# Nanobody variants against a bacterial tRNA-binding protein

Target, a bacterial tRNA-binding protein: MENSNNNTLTWDDFMKVEMRVGTIIQAEEFKEVRNPAYKLVVDFGEEIGMRKTSAQITKLYTAEELIGKQVIAVVNFPPKQIANIMSECLVMGAVEGKEVTLMSLDKPVKNGLRIG

Starting nanobody, numbered sequentially along its chain: QLQLVESGGGLVQAGGSLRLSCTASGSVERMGWFRQGPGKEREFVAVILVFDGSTYYVDSVKGRFTISRDNAKNTLYLQMNSLKSEDTAVYYCAAYRLVNGREYTYWGKGTRVTVSS

Backbone model:
């Protein structure tokens, strides 16, 4: 079906991006990549479980600051090999050059809640 | 402006136990323990989330250390059992506080734990 309004987002298209709340439970320097990054483990609760990823967030955050922080991540990309880890989610943030400010919730909620 | 006061460190024999405490002067989102051994970088030990009491630990202390919090007293505890010489470190209390939508990390001055063989 041809789209008569190609700038218009449909609800079905929006819902294809599965964003969930997770808690960073591990963060360490990702030595195997060229650009500065952390390897992260994110807990998305009982249904989704724990996921590995990397994030280029070293400019504004120390690894110690990240432990226990709730973040928003896309969880339904295909897994992608990045150096020695299999990336299983995309942690979301506002990007300005090398500075990435993480998306976060105004109040804490349980892990795994869907963003919508 | 957030003050953290640790206590409970000391000298203990391998296999022994210590309980660390840390009192925060204001509200926090989560609290945790980090440690720095001789000649090493500071490493994560344990964290507790205030809103639901969830806890997370570094693998090397699982089953031996227990983090807990008394919400009424705003006091964090670390019960350390079956201590090993590798646990010798300065233990730092960390607290994470949300101020105007931004999260800041505050550190205590540390308490020394020495595990003798």
């Amino acid at each position: 079906m041809e789209n008569s309004n190609n700038n218009t987002l449909t609800w079905d298209d929006f819902m294809k991006v599965e964003m969930r709340v997770g808690t960073i439970i591990q963060a360490e320097e990702f030595k195997e990549v060229r650009n500065p990054a952390y390897k992260l483990v994110v807990d998305f609760g009982e249904e989704i479980g724990m996921r590995k990823t990397s994030a280029q967030i070293t400019k504004l955050y120390t690894a110690e600051e990240l432990i226990g922080k709730q973040v928003i991540a896309v969880v339904n990309f295909p897994p992608k090999q990045i150096a020695n880890i299999m990336s299983e989610c995309l942690v979301m943030g506002a990007v300005e050059g090398k500075e990435v400010t993480l998306m976060s919730l105004d109040k804490p909620v349980k892990n795994g809640l869907r963003i919508g | 402006q957030l003050q953290l006061v640790e206590s409970g460190g000391g000298l203990v024999q391998a296999g022994g136990s210590l309980r660390l405490s840390c009192t925060a002067s204001g509200s926090v989102e989560r609290m945790g323990w980090f440690r720095q051994g001789p000649g090493k970088e500071r490493e994560f030990v344990a964290v507790i989330l205030v809103f639901d009491g969830s806890t997370y630990y570094v693998d090397s202390v699982k089953g031996r250390f227990t983090i807990s919090r008394d919400n009424a007293k705003n006091t964090l505890y670390l019960q350390m059992n079956s201590l090993k010489s590798e646990d010798t470190a300065v233990y730092y209390c960390a607290a994470y506080r949300l101020v105007n939508g931004r999260e800041y990390t505050y550190w205590g001055k540390g308490t020394r734990v020495t595990v003798s063989s």

All structures and binding effects here are a prediction model's informed guesses, not measurements.

## Round 1

Q: The binder's Leu98, in the CDR3 loop, only grazes the target's Asp106. What does L98K do?

A: Predicted affinity increases, and this variant becomes the template for further mutations. Lys98 lightly touches the target's Leu105 and Asp106, while binder Tyr56 gains a hydrogen bond to target Asn111. A positive charge probably suits the acidic neighbour, although no salt bridge appears.

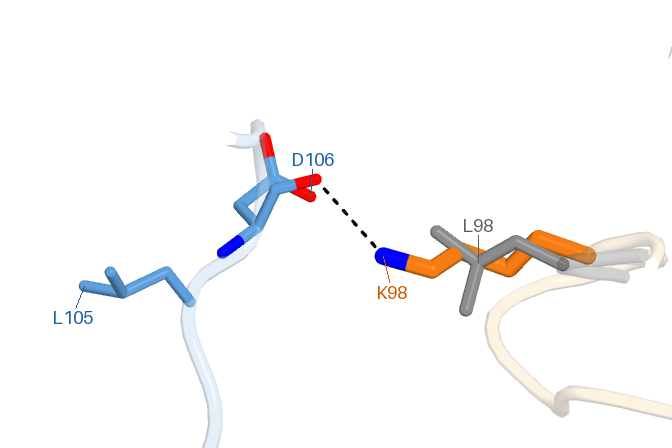
L98K beside target Leu105 and Asp106, with the old side chain gray, the new one orange and target residues blue. Only one of the repeated predictions is pictured each time, with dashes for its possible hydrogen bonds; the text goes by what most predictions agree on, which may be fewer bonds.

## Round 2

Q: In the binder's CDR2, Phe51 rests against the target's Pro108 and Val109. How does F51P fare?

A: It is predicted to be very harmful, so Phe51 stays. The nanobody can no longer be placed reliably on the target. Proline removes the aromatic surface and restricts the backbone, and either could be responsible.

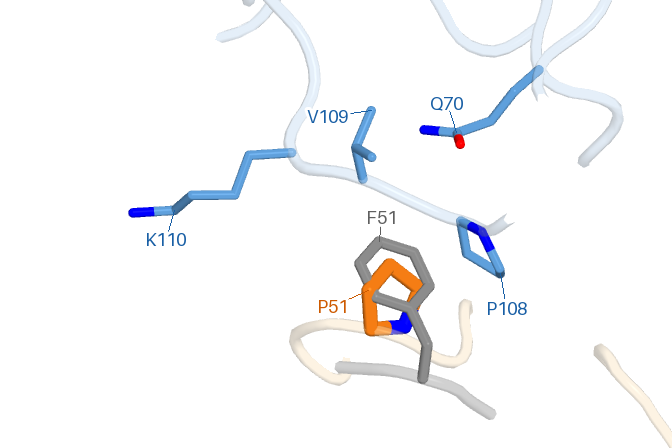
F51P with target Gln70, Pro108, Val109 and Lys110.

## Round 3

Q: Binder Arg30, in CDR1, hydrogen-bonds to the backbone of target Glu65 and Ile67 and lies along Ile67, Gly68 and Lys69. Binder Leu49, in CDR2, covers that same glycine. What follows from R30H/L49S?

A: Predicted affinity decreases sharply, and the template stands. No dependable binding mode emerges. Histidine may fall short of the target backbone and serine may leave the glycine uncovered, but their effects cannot be separated.

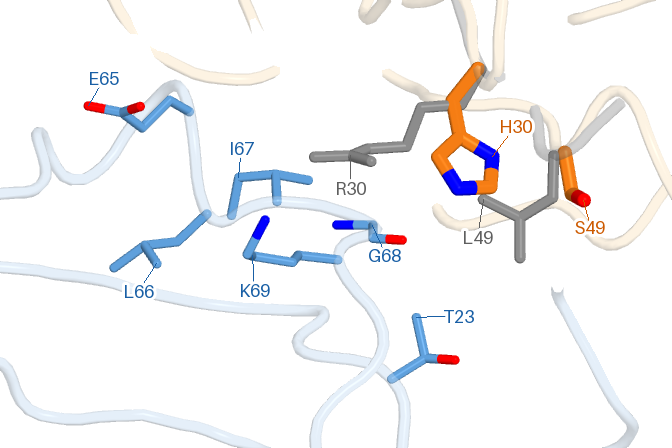
R30H/L49S with target Glu65, Ile67, Gly68 and Lys69.

## Round 4

Q: R30N/V47E/E103Q alters the binder's backbone-gripping Arg30, its Val47, which meets target Ile67 from the edge of CDR2, and its Glu103, which forms a salt bridge from CDR3 to target Lys69. What is the result?

A: The combination is predicted to be severely harmful and is dropped. The modelled complex is too uncertain to show contacts. A charge beside the target's hydrophobic Ile67, a shorter residue 30 and loss of the ion pair could each contribute.

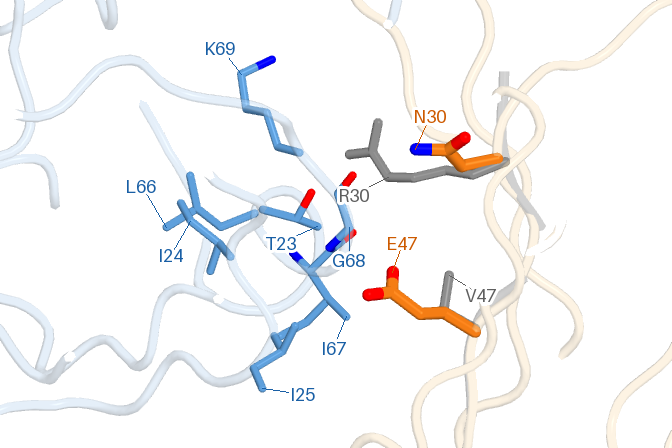
R30N/V47E with target Ile25, Ile67, Gly68 and Lys69.

## Round 5

Q: Binder Tyr56, at the far end of CDR2, contacts target Thr23, Ile25 and Asp43 and hydrogen-bonds to Asp43 and Asn111. What happens when R30S/F51R/Y56L replaces it, along with the arginine on the target backbone and the ring on target Pro108 and Val109?

A: Predicted affinity decreases greatly, leaving the template unchanged. No convincing complex is found. Leucine cannot make tyrosine's side-chain hydrogen bonds, though the other two mutations may matter as much.

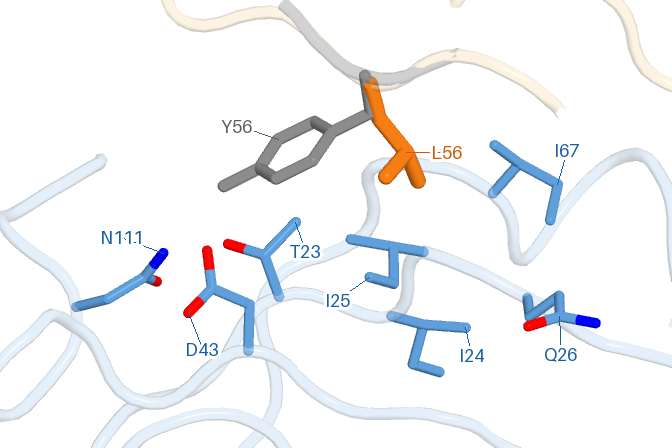
Y56L with target Thr23, Ile25, Asp43 and Asn111.

## Round 6

Q: Binder Tyr96, in CDR3, hydrogen-bonds to the backbone of target Glu64 and leans on Glu65. V47Y/Y56N/Y96N changes it together with the valine on target Ile67 and the tyrosine bonded to target Asp43 and Asn111. Does this help?

A: No, the set is predicted to be very harmful and is discarded. Its position on the target is unresolved. Tyrosine may crowd position 47, or asparagine may be too short at 56; no single mutation can be blamed.

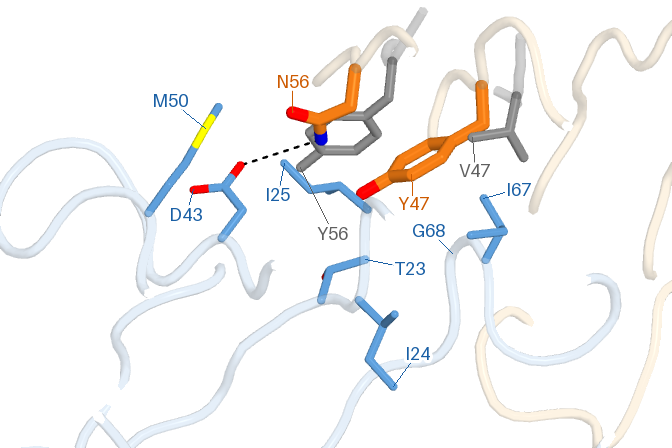
V47Y/Y56N with target Ile25, Asp43, Ile67 and Gly68.

## Round 7

Q: Binder Tyr56, Tyr96 and Glu103 make polar contacts with target Asp43, Glu64 and Lys69, respectively. What is the effect of Y56D/Y96I/E103D?

A: There is a large decrease in predicted affinity, so none is kept. The new contacts cannot be determined. One plausible cause is repulsion between binder Asp56 and target Asp43.

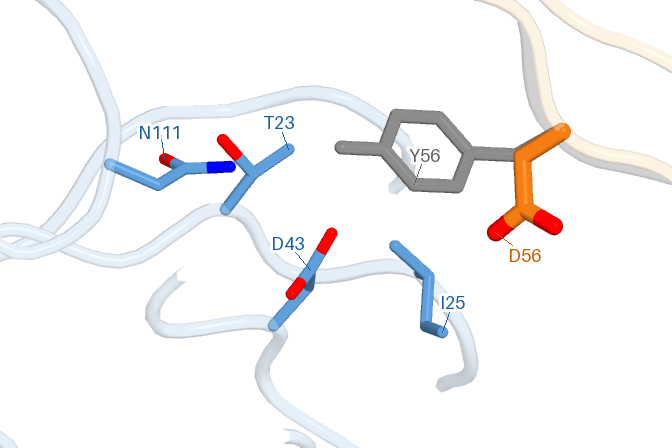
Y56D with target Thr23, Ile25, Asp43 and Asn111.

## Round 8

Q: Binder Arg30 both lies against the target and hydrogen-bonds to its backbone at Glu65 and Ile67. What does R30L do alone?

A: This mutation is predicted to be highly harmful, and arginine remains. The model finds no trustworthy fit. Leucine offers hydrophobic bulk without side-chain hydrogen bonds, suggesting that arginine's reach and guanidinium group matter.

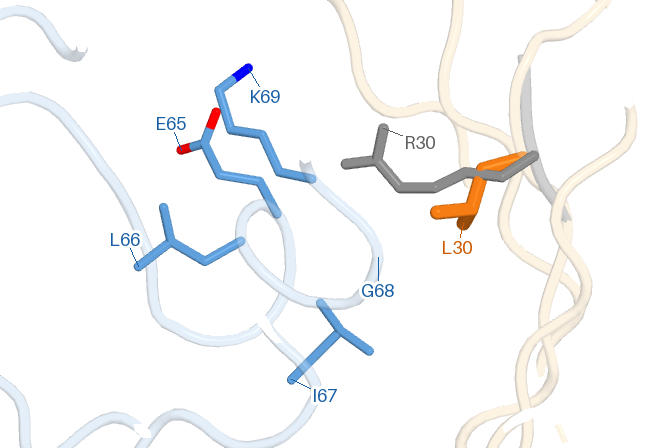
R30L with target Glu65 through Lys69.

## Round 9

Q: Binder Leu49 sits over target Gly68. How does L49T compare?

A: Predicted affinity decreases steeply, so the template keeps leucine. Thr49 hardly reaches the glycine, and the salt bridge from binder Arg42 to target Glu64 disappears. Because glycine has no side chain, the binder probably has to fill the space, and a shorter residue may unsettle contacts farther away.

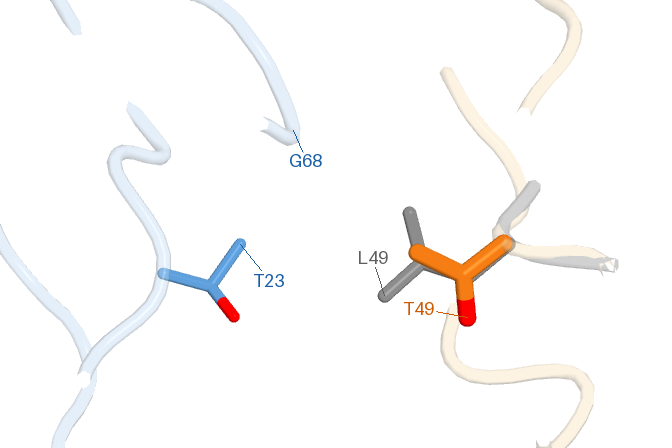
L49T with target Thr23 and Gly68.

## Round 10

Q: Binder Arg30 and Tyr96 bond to the target backbone, and binder Phe51 covers target Pro108 and Val109. What comes of R30K/F51Y/Y96I?

A: Together they are predicted to be very harmful and are not carried forward. Although two substitutions are conservative, no reliable arrangement results. Lysine may not reproduce arginine's hydrogen bonds, or the added hydroxyl may fit poorly, but the cause is not isolated.

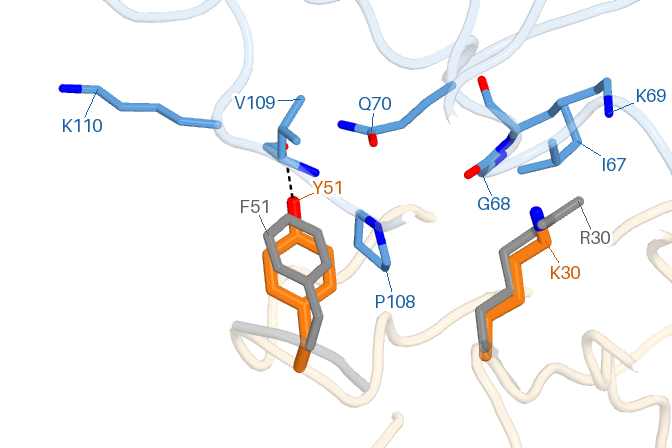
R30K/F51Y with target Ile67, Lys69, Pro108 and Val109.

## Round 11

Q: Binder Val47 touches target Ile67, whereas Arg97 in the binder's CDR3 has no lasting target contact. What does V47I/R97Q do?

A: The pair is predicted to be helpful and enters the template. Ile47 still meets target Ile67, Gln97 has no consistent partner, and binder Tyr56 loses its contact with target Thr23. Isoleucine's extra carbon may improve the fit, but the contacts do not explain the gain or show which mutation supplies it.

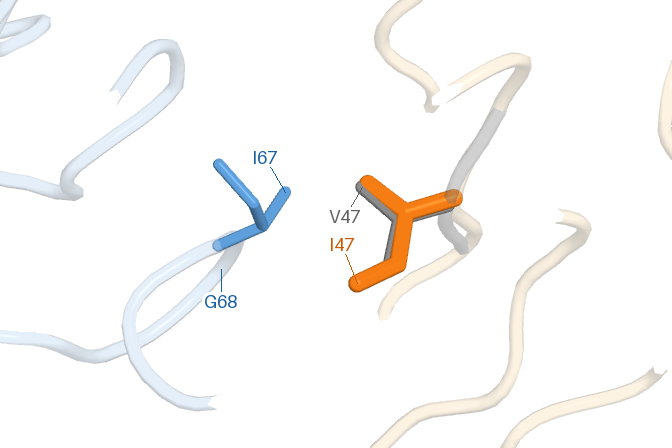
V47I with target Ile67 and Gly68.

## Round 12

Q: In this template, binder Thr55 in CDR2 has no stable target contact, Tyr96 engages target Glu64 and Glu65, and Lys98 hydrogen-bonds to the backbone of target Leu105. How does T55A/Y96T/K98R fare?

A: Predicted affinity increases, and all three join the template. Neither Ala55 nor Thr96 holds a target contact, and Arg98 only brushes target Ser104 and Leu105. These contacts do not account for the improvement, but they suggest that Tyr96 is dispensable here.

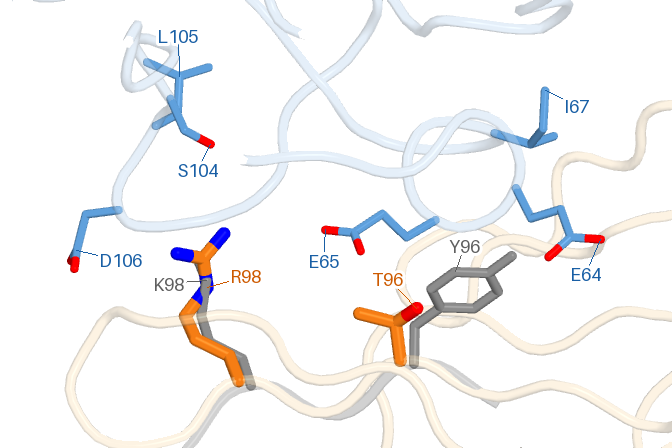
Y96T/K98R with target Glu64, Glu65, Ser104 and Leu105.

## Round 13

Q: Binder Ala55 has no regular partner on the target. What happens when A55T restores threonine?

A: The reversal is predicted to be harmless, with about the same result, and the template keeps alanine. Thr55 also lacks a steady contact. The previous gain therefore probably comes from Y96T, K98R or both.

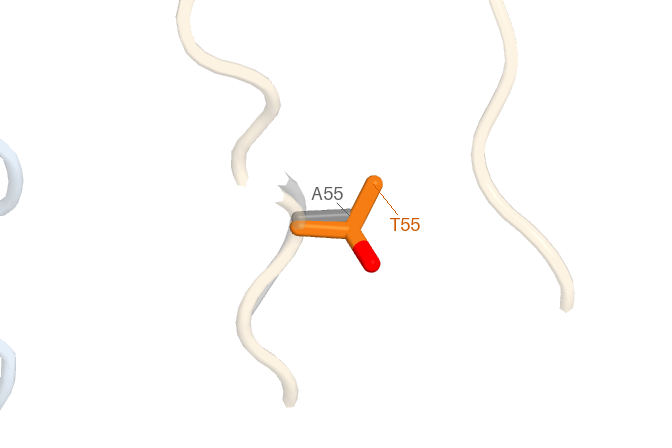
A55T, with no target residue close enough to be drawn.

## Round 14

Q: Binder Ile47 and Leu49 lie on target Ile67 and Gly68, while binder Tyr56 contacts target Ile25, Asp43 and Asn111. What follows from I47P/L49F/Y56W?

A: Predicted affinity decreases markedly, and the variant is set aside. Its docking is uncertain. Proline could distort the binder's strand, and the larger rings may not fit where leucine and tyrosine do.

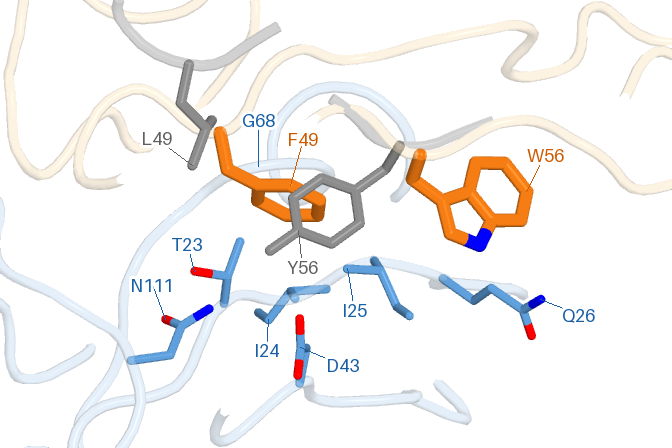
L49F/Y56W with target Ile25, Asp43, Gly68 and Asn111.

## Round 15

Q: L49F/F51N/Y56N replaces the binder's leucine on target Gly68, its phenylalanine on Pro108 and Val109, and its tyrosine on Ile25, Asp43 and Asn111. What is the result?

A: The trio is predicted to be strongly harmful, so the template holds. No credible interface is modelled. Two small polar side chains probably cannot replace the aromatic packing, and Phe49 may add a shape mismatch.

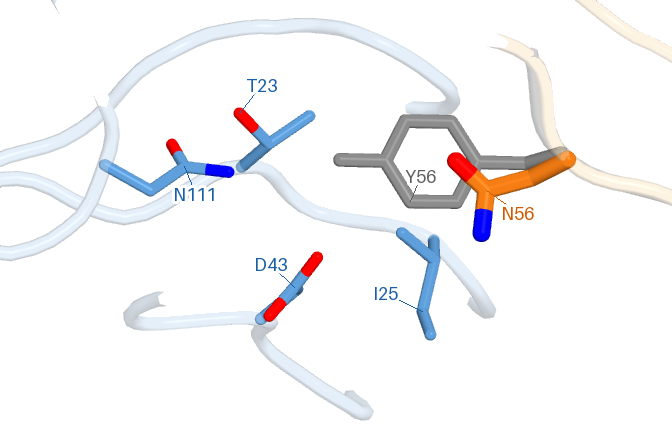
Y56N with target Thr23, Ile25, Asp43 and Asn111.

## Round 16

Q: Binder Ile47, Leu49 and Glu103 meet target Ile67, Gly68 and Lys69, respectively. What does I47L/L49H/E103A do?

A: Predicted affinity decreases by a wide margin, and the mutations are not retained. The nanobody has no well-defined placement. Alanine cannot form the salt bridge, while different branching at 47 and a polar ring at 49 may also disturb packing.

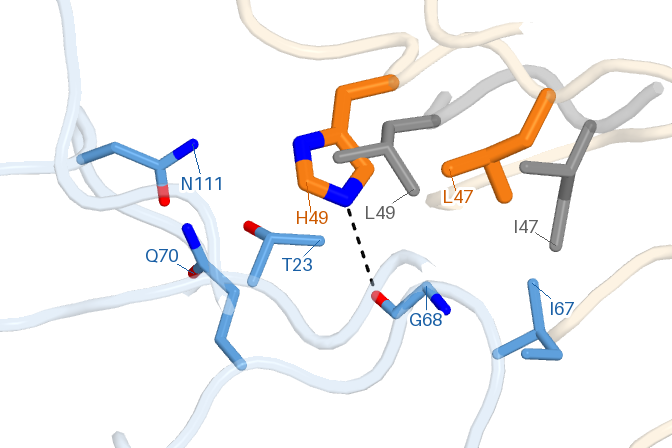
I47L/L49H with target Thr23, Ile67, Gly68 and Gln70.

## What this target wants from a binder

The best design comes from round 12. It differs from the start by V47I/T55A/Y96T/R97Q/L98R and has much higher predicted affinity.

Its sequence: QLQLVESGGGLVQAGGSLRLSCTASGSVERMGWFRQGPGKEREFVAIILVFDGSAYYVDSVKGRFTISRDNAKNTLYLQMNSLKSEDTAVYYCAATQRVNGREYTYWGKGTRVTVSS

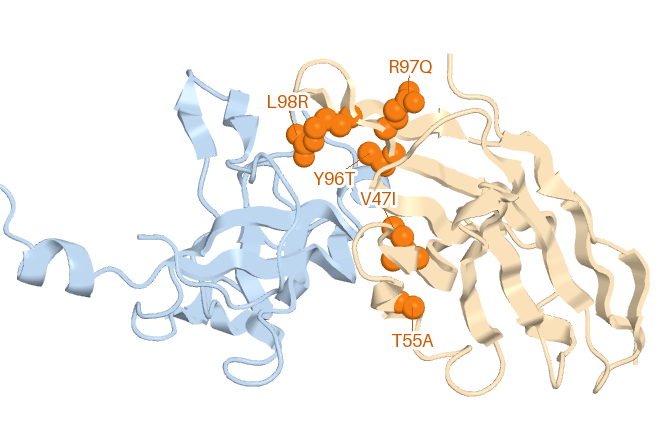
The final complex, with the target pale blue, the binder pale orange and side chains that differ from the start as orange spheres.

The predictions favor a binder that grips the target from Glu64 to Lys69. Binder Arg30 hydrogen-bonds to this backbone, Leu49 covers target Gly68, and the hydrophobic Phe44 and Ile47 meet target Ile67. Binder Phe34 and Trp107 lie against target Glu64, and salt bridges join binder Arg42 to that glutamate and binder Glu103 to target Lys69. Two aromatic residues extend the interface: Phe51 on target Pro108 and Val109, and Tyr56 on target Ile25, with hydrogen bonds to Asp43 and Asn111.

Single mutations argue most directly for keeping the binder's Arg30, Leu49 and Phe51; support for Tyr56 and Glu103 comes only from contacts and combined mutations. The predictions favor a long, positively charged residue at 98 and allow change at 55, 96 and 97. They disfavor leucine at 30, threonine at 49 and proline at 51, as well as every tested combination that changes several central residues at once.